# Editing a nanobody against a carboxymuconolactone decarboxylase family protein

The binder covers a mostly helical patch of a carboxymuconolactone decarboxylase family protein from Hyphomicrobiales. The patch joins the target's C-terminal helix and tail to a short loop between two earlier helices. All structures here are models, and every statement about binding is a prediction drawn from them rather than a measurement.

Target sequence: MAIDLDRIPSTYLQDYHPEVGDSFKAMRQAIATGPLDYETCEYIVIASFAQAGFEEPLKIHVTRMLNRGTPIANVKHAVEVTLGATTPLFAVVRALRWIDEAVAENAKA

Starting nanobody: QVQLQESGGGLVQPGGSLRLSCAASGSTSSIYLMGWYRQAPGKQRELVAAITDGGFTFYADSVKGRFTISRDNAKNTVYLQMNSLKPEDTAVYYCTAVLDNKPRNYWGQGTQVTVSS

The predicted pose of the binder on its target:
């Protein structure tokens, strides 16, 4: 199903328990002050979700990258890079198919 | 620039079949994905089916087993075979295409499909 960026887990947590949800967002913002640029950080995170088999968070982050105009091939390559290291073939292919689904479901005028 | 032209819509009785076609023209060499969305009156546009340049397909749950998407890469054309049509399939069907280096949708003008007795 299409990702609704207004109904993601962190937004739910901010509504339900603001102190925890806001602290999570603040922690994510602090991580972003490091030396890697935004896209590099997102490629690492997407590859980590692919290895873990976390469909929903993978699609959330992929959708954000698509909305920024990131080439689809770059997002797929970030997942492929881990093949033969820590991510087995079936998990790489599963994640590549999830990226295809995110593209198909993310219709923009 | 990619232009999309749909055809094959019309009026059909419940249980009937239609085949939609969508031909892409212009700068078509980098089309990554083609597919179909539909929009019924008062509803949001929804994904029906899509196919990638590698041949991977997926379908909305509501159409699985009844609709088949296929692609002729030489003609830059996607087809939607719609069988066992139901009144709830009544909608304007829009062809879409996504390029591999610019994840932006191109859209056709839409073709009306009406399933009614």
């Amino acid at each position: 199903m299409a990702i609704d960026l207004d109904r993601i887990p962190s937004t739910y947590l901010q509504d339900y328990h603001p102190e925890v949800g806001d602290s999570f967002k603040a922690m994510r913002q602090a991580i972003a002050t490091g030396p890697l640029d935004y896209e590099t950080c997102e490629y690492i995170v997407i590859a980590s979700f692919a290895q873990a088999g976390f469909e929903e968070p993978l699609k959330i982050h992929v959708t954000r990258m698509l909305n920024r105009g990131t080439p689809i091939a770059n997002v797929k390559h970030a997942v492929e890079v881990t093949l033969g290291a820590t991510t087995p073939l079936f998990a790489v292919v599963r994640a590549l198919r999830w990226i295809d689904e995110a593209v198909a479901e993310n219709a923009k005028a | 620039q990619v232009q999309l032209q749909e055809s094959g819509g019309g009026l059909v009785q419940p249980g009937g079949s239609l085949r939609l076609s969508c031909a892409a023209s212009g700068s078509t060499s980098s089309i990554y994905l083609m597919g179909w969305y539909r929009q019924a009156p008062g509803k949001q546009r929804e994904l029906v089916a899509a196919i990638t340049d590698g041949g991977f397909t997926f379908y909305a749950d509501s159409v699985k087993g009844r609709f088949t998407i296929s692609r002729d890469n030489a003609k830059n054309t996607v087809y939607l075979q719609m069988n066992s049509l139901k009144p709830e399939d009544t909608a304007v069907y829009y062809c879409t295409a996504v390029l591999d280096n610019k994840p932006r949708n191109y859209w056709g003008q839409g073709t009306q499909v009406t399933v009614s007795s």

Numbering is sequential along each chain, with no antibody scheme applied. Both chains have a D100, so ownership matters. Edits are always to the binder, and each trial is compared with the template, the best design so far.

## S30D, L33Q, F56R and N105L

Would these edits hurt the binder's grip on the target? Yes, they are predicted to weaken it greatly, and the variant has no reliable pose.

In the template, binder L33 in CDR1 rests on target A104, and N105 in CDR3 on target A107. Binder F56 only grazes the target, and S30 makes no lasting contact. Polar glutamine may suit a small hydrophobic partner poorly, but the four effects cannot be separated.

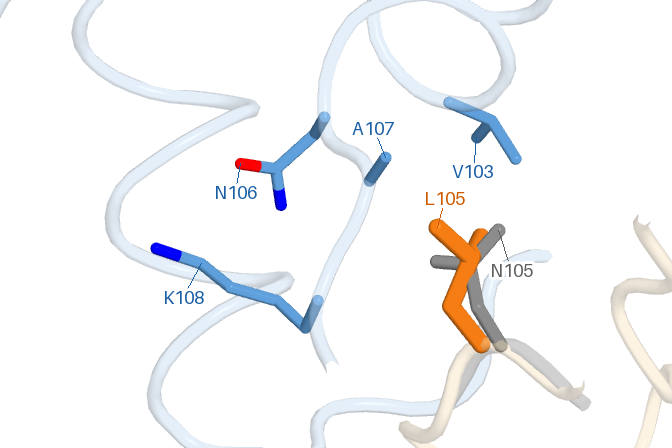
N105L on the template's pose near target N106, A107 and K108, with the old side chain gray, the new one orange and target residues blue. Each close-up shows one of several predicted models, with close polar atoms joined by dashes; only those that persist from model to model count as bonds in the text.

## Y32K and N105K

Does this pair leave the binder better or worse off? Much worse, by prediction, with no dependable placement.

Binder Y32 in CDR1 lies against target I72, K76 and V103 and hydrogen-bonds to target D100. Lysine lacks the ring for that packing. The new charges could also be repelled by target K76 and K108.

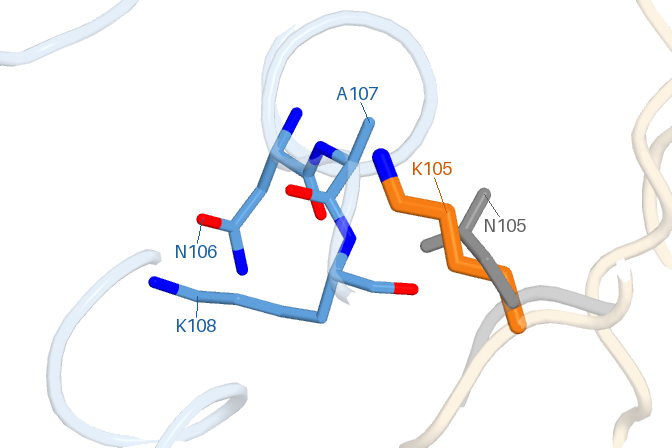
N105K on the template's pose, beside target N106, A107 and K108.

## Y32W, L33S and N105K

Is it true that these edits leave binding unaffected? No, predicted binding drops sharply, and the pose becomes uncertain.

Tryptophan keeps a ring at binder position 32 but lacks the hydroxyl that tyrosine can offer target D100. Serine removes most of the side chain covering target A104. Either could matter, as could the lysine.

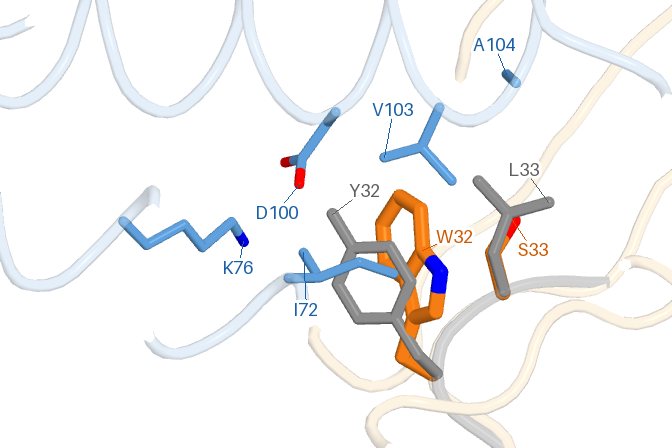
Y32W and L33S on the template's pose, with target I72, K76, D100, V103 and A104.

## Y32T, F58D, L99W and D100S

Do these substitutions tend to improve or spoil binding? They are predicted to spoil it badly, leaving no trustworthy pose.

Threonine is probably too short to span the contacts of binder Y32. In CDR2, F58D replaces a ring lying on target D100, E101 and A104 with an acid, inviting repulsion. In CDR3, L99 only brushes target I72, and binder D100 bonds to I72 through its backbone, which serine could in principle also do.

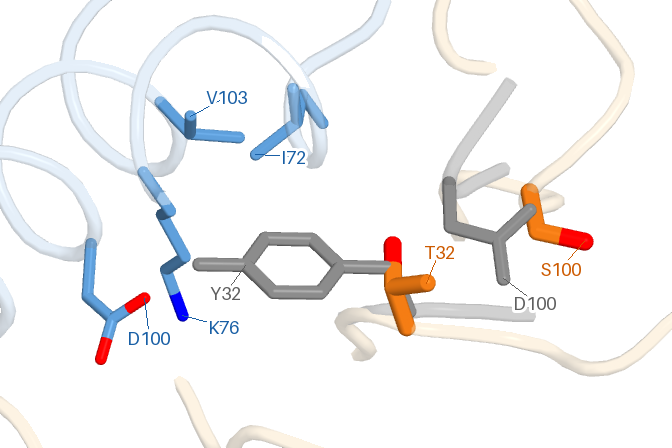
Y32T and D100S on the template's pose, with target I72, K76, D100 and V103.

## L33W and A50W

Is binding enhanced by this pair? No, it is predicted to be greatly diminished, and the model cannot place the binder reliably.

Binder L33 packs against target A104, while A50 in CDR2 just reaches it. Two tryptophans aimed at one alanine plausibly crowd the helix away.

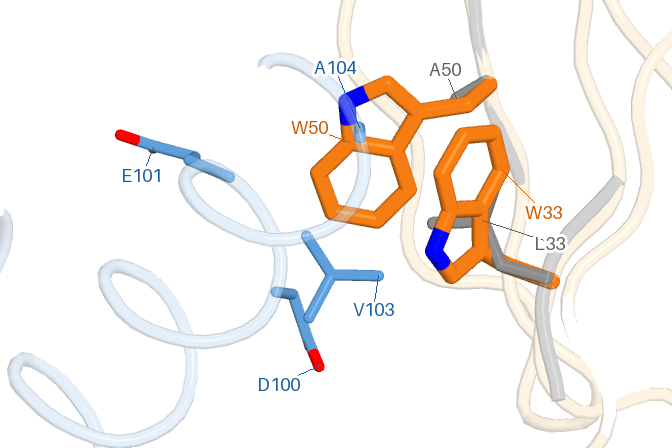
L33W and A50W on the template's pose, facing target D100, E101, V103 and A104.

## L33N, A50F and V98T

Are these edits expected to raise or reduce affinity? They are expected to reduce it greatly, again without a settled pose.

Binder L33 and V98, in CDR3, cover target A104 and V103. Asparagine and threonine bring polar groups to these nonpolar partners, while phenylalanine adds bulk near A104. Both poor chemistry and crowding are possible.

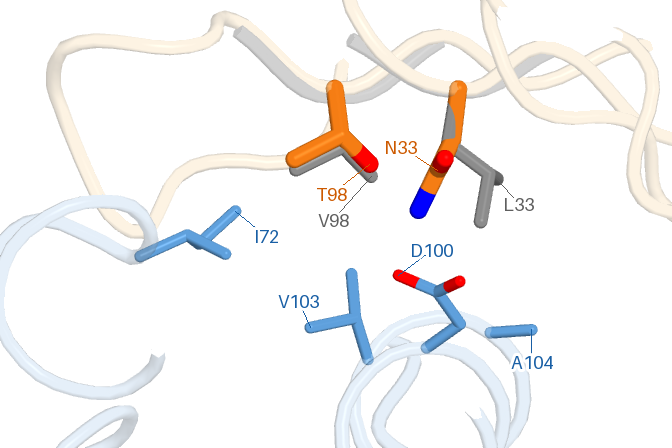
L33N and V98T on the template's pose, near target I72, V103 and A104.

## L33M, K102R and P103L

Would this variant loosen the binder's grip? Yes, predicted binding weakens, and the pose is doubtful.

Methionine remains hydrophobic where L33 meets target A104, and binder K102 has no steady contact to lose. Binder P103 in CDR3 nestles against target L66, G69, T70 and I72, where leucine may be too large.

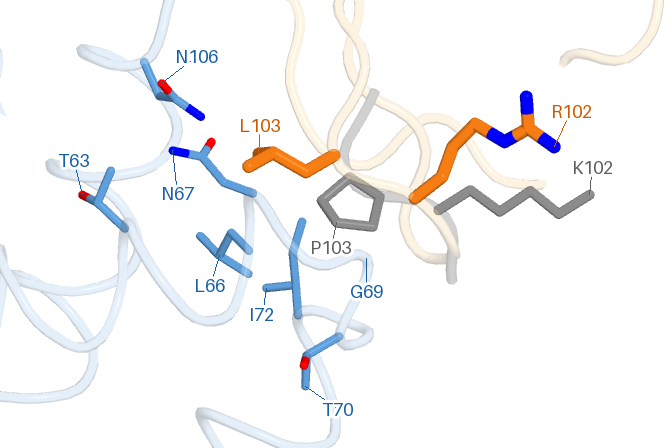
P103L and K102R near target L66, N67, G69, T70 and I72.

## G54D and F56W

Does this CDR2 pair leave binding better or worse? Better, by prediction, and the variant becomes the template.

Binder F56 only skims target R97 and D100, whereas W56 lies across R97, D100, E101 and A104. A broad ring can cover the nonpolar stems of charged side chains. D54 brings an acid just within reach of target R97, where glycine made no steady contact. Elsewhere, binder L33 gains target V103, and binder D100 adds hydrogen bonds to the backbone of target I72 and A73. The new packing looks important, though neither edit is tested alone.

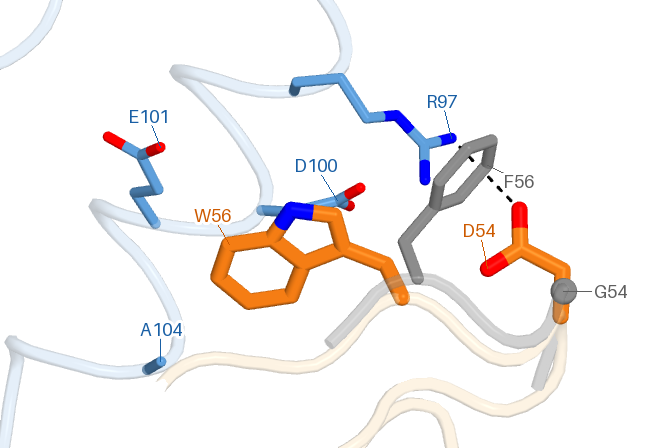
F56W and G54D beside target R97, D100, E101 and A104.

## K102Q and P103M

Is it true that these edits make no difference? No, predicted binding drops.

Binder M103 keeps target L66 and reaches V103, but loses proline's contacts with G69, T70 and I72. Q102 gives up a faint touch on G69. Binder L33 and D100 also lose their newly gained contacts. As with leucine, a longer side chain at 103 may push CDR3 off the target's loop.

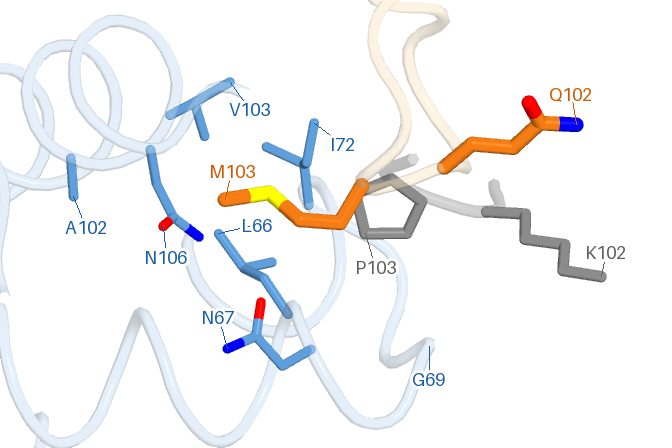
P103M and K102Q near target L66, G69, I72 and V103.

## Y32W, L33I and D100Y

Do these substitutions improve or spoil binding? They are predicted to spoil it severely, and no credible pose emerges.

Tryptophan again removes the hydroxyl of binder Y32. Isoleucine reshapes the contact with target V103 and A104. Tyrosine at binder position 100 adds a ring where aspartate bonds to the backbone of target I72 and A73. Three neighboring contacts change together, so the cause stays open.

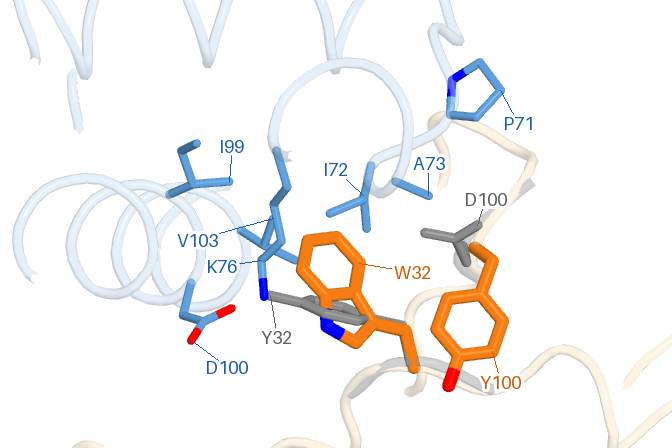
Y32W and D100Y on the template's pose, with target I72, A73, K76 and D100.

## F58D and L99F

Does this pair enhance binding? No, predicted binding falls steeply, with no reliable pose.

Binder F58 now only grazes target E105, and L99 only grazes target I72, so lost contacts hardly explain the result. An aspartate facing the acidic helix may be repelled, or a ring at 99 may disturb CDR3. The earlier F58D variant shares both features.

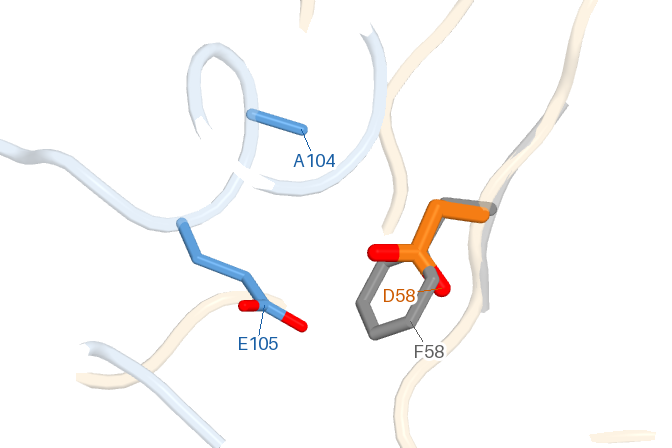
F58D on the template's pose, beside target A104 and E105.

## F58I and N101K

Are these edits expected to raise or reduce affinity? They are expected to raise it, and both enter the template.

Binder I58 packs against target D100 and E101, where phenylalanine only skimmed E105. A smaller hydrophobic side chain may fit better alongside W56. In CDR3, K101 brushes target G69 and P71 just as asparagine did, making isoleucine the likelier contributor.

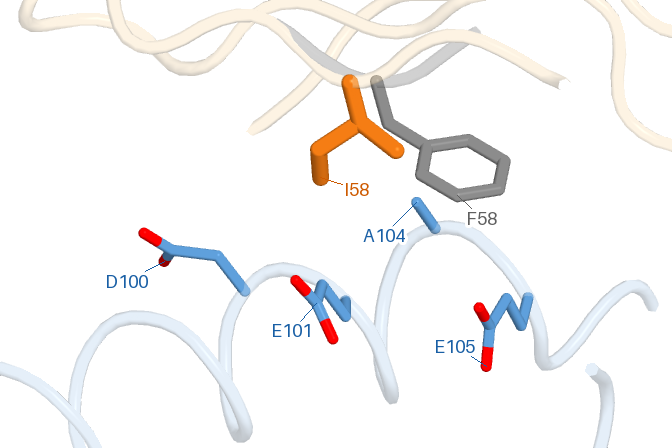
F58I beside target D100, E101, A104 and E105.

## D100L and N105L

Would these edits hurt the binder's grip? Yes, they are predicted to weaken it.

Binder L100 trades aspartate's side-chain hydrogen bonds for packing on target A73, and its backbone bonds to both I72 and A73. L105 keeps target A107 but loses a hydrogen bond to the backbone of K108. Binder Y32 loses its bond to target K76, L33 leaves V103, and W107 leaves K108. New packing by binder Y32 on target D100 and binder L47 on target E105 apparently does not compensate.

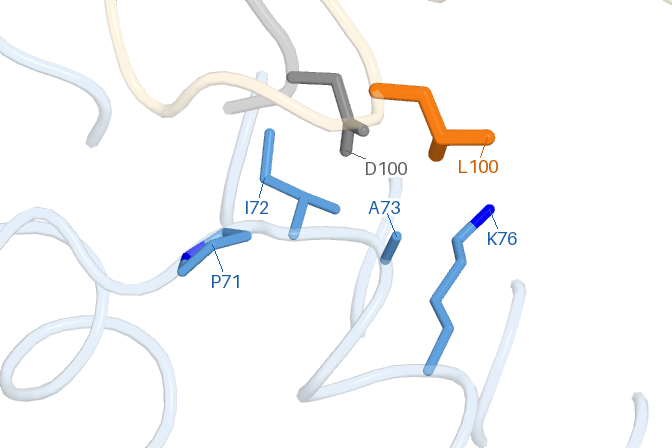
D100L beside target P71, I72, A73 and K76.

## L33W, D100M, K102T and P103R

Do these edits leave binding better or worse? Far worse, by prediction, and the binder adopts a different pose.

Binder W33 moves from target V103 and A104 to R64 and N67. M100 abandons target I72 and A73 for I8 and P9, and T102 has no steady partner. R103 packs on target K59 and I60 and forms a salt bridge with E105, but sits near the like charge of K59. The larger side chains may not fit the original site.

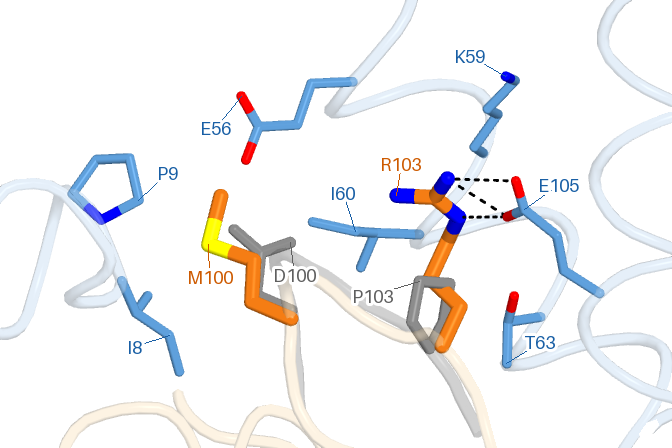
P103R and D100M with target I8, P9, K59, I60 and E105, the template laid onto the variant's pose.

## D100L, K101N and P103S

Is it true that these edits leave binding unaffected? No, predicted binding rises, and all three are carried forward, restoring asparagine at 101.

Binder L100 packs on target I72 and A73 and pairs with both through its backbone. Small S103 keeps target L66 and G69 while releasing T70 and I72, and N101 only brushes P71. Binder K102 gains a backbone bond to target I72. The shifts at binder Y32, L33 and L47 repeat those seen earlier with D100L.

That edit therefore appears in both a loss and a gain. Replacing rigid proline may let CDR3 align more closely with the target's backbone.

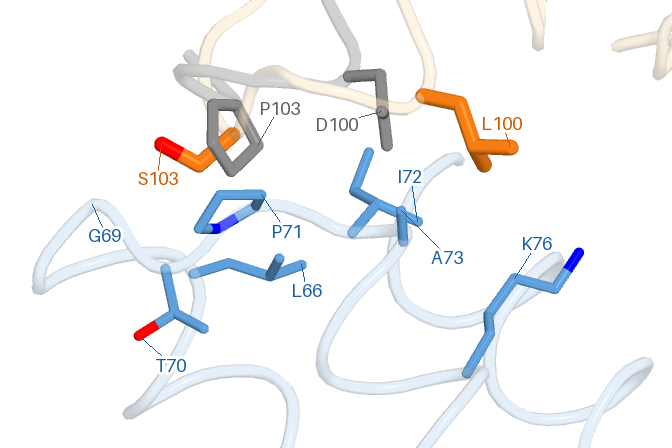
P103S and D100L along target L66, G69, T70, I72 and A73.

## G55R, T57A, R104L and N105L

Do these substitutions improve or spoil binding? They are predicted to improve it, and all four join the template.

Binder positions 55 and 57 in CDR2 make no steady contact before or after. In CDR3, L104 exchanges arginine's bond to the backbone of target N67 for packing on K108. L105 leaves target A107 and merely skims V103, A104 and N106.

Binder W56 gains packing on target D100 and E101, and S103 bonds to the backbone of target G69. Binder Y37 loses a bond to target A107, and W107 loses A109. The gain may reflect a resettled interface, since N105L also appears in weaker variants.

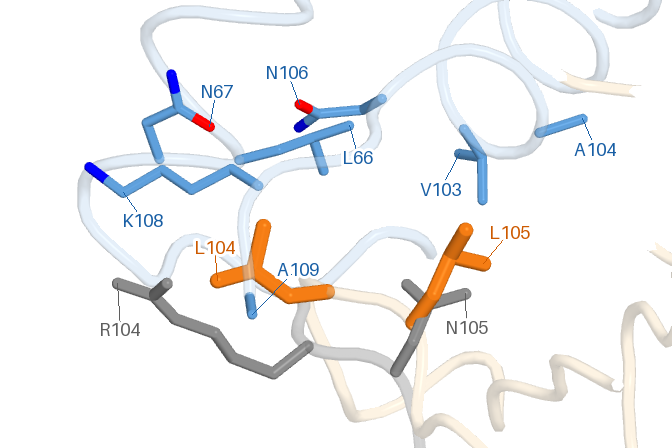
R104L and N105L near target N67, V103, A104, N106 and K108.

## Y32G and S103N

Is binding enhanced by this pair? No, it is predicted to be greatly diminished, with no dependable pose.

Glycine removes the ring that covers target I72, D100 and V103, along with its hydrogen bond to D100. Asparagine enlarges a serine that fits against target L66 and bonds to the backbone of G69 and T70. Either change could dislodge the binder.

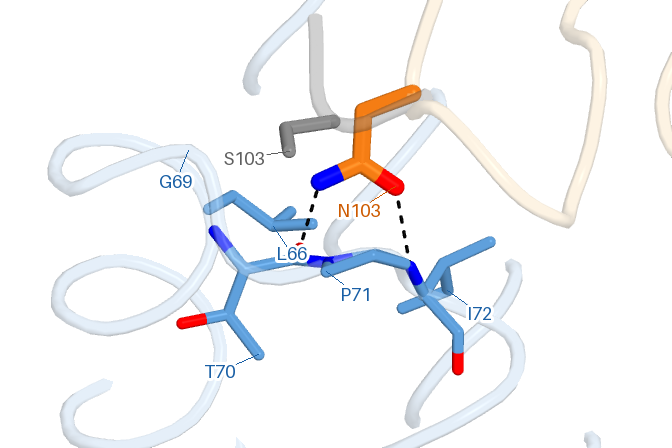
S103N on the template's pose, beside target L66, G69, T70 and I72.

## The best design and what the target wants

The best design carries G54D, G55R, F56W, T57A, F58I, D100L, P103S, R104L and N105L. It is predicted to bind far better than the start, with a confidently modeled interface.

Final sequence: QVQLQESGGGLVQPGGSLRLSCAASGSTSSIYLMGWYRQAPGKQRELVAAITDDRWAIYADSVKGRFTISRDNAKNTVYLQMNSLKPEDTAVYYCTAVLLNKSLLYWGQGTQVTVSS

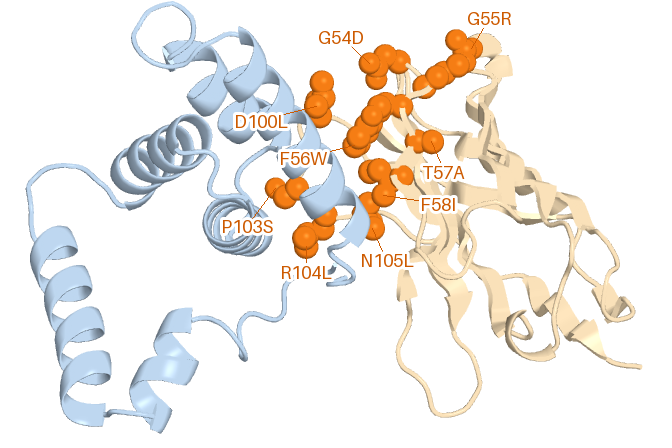
The final complex, with the target pale blue, the binder pale orange and side chains that differ from the start as orange spheres.

The predictions favor tyrosine at binder position 32, bridging target I72, D100 and V103, and leucine at 33 over target A104. Every variant replacing either fares worse, though always with other edits present. Framework residues Y37, L47 and W107 hold the target's C-terminal end.

In CDR2, they favor tryptophan at 56 and isoleucine at 58 against the target's charged helix face, with D54 forming a salt bridge to target R97. In CDR3, they favor backbone pairing from positions 100 and 102 to target I72 and A73, hydrophobic packing at 98, 100 and 104, and a small hydrogen-bonding serine at 103.

They argue against bulk at binder positions 33, 50, 99 and 103, polar residues at 33, and an acid at 58. Since edits always come in groups, these preferences remain inferences.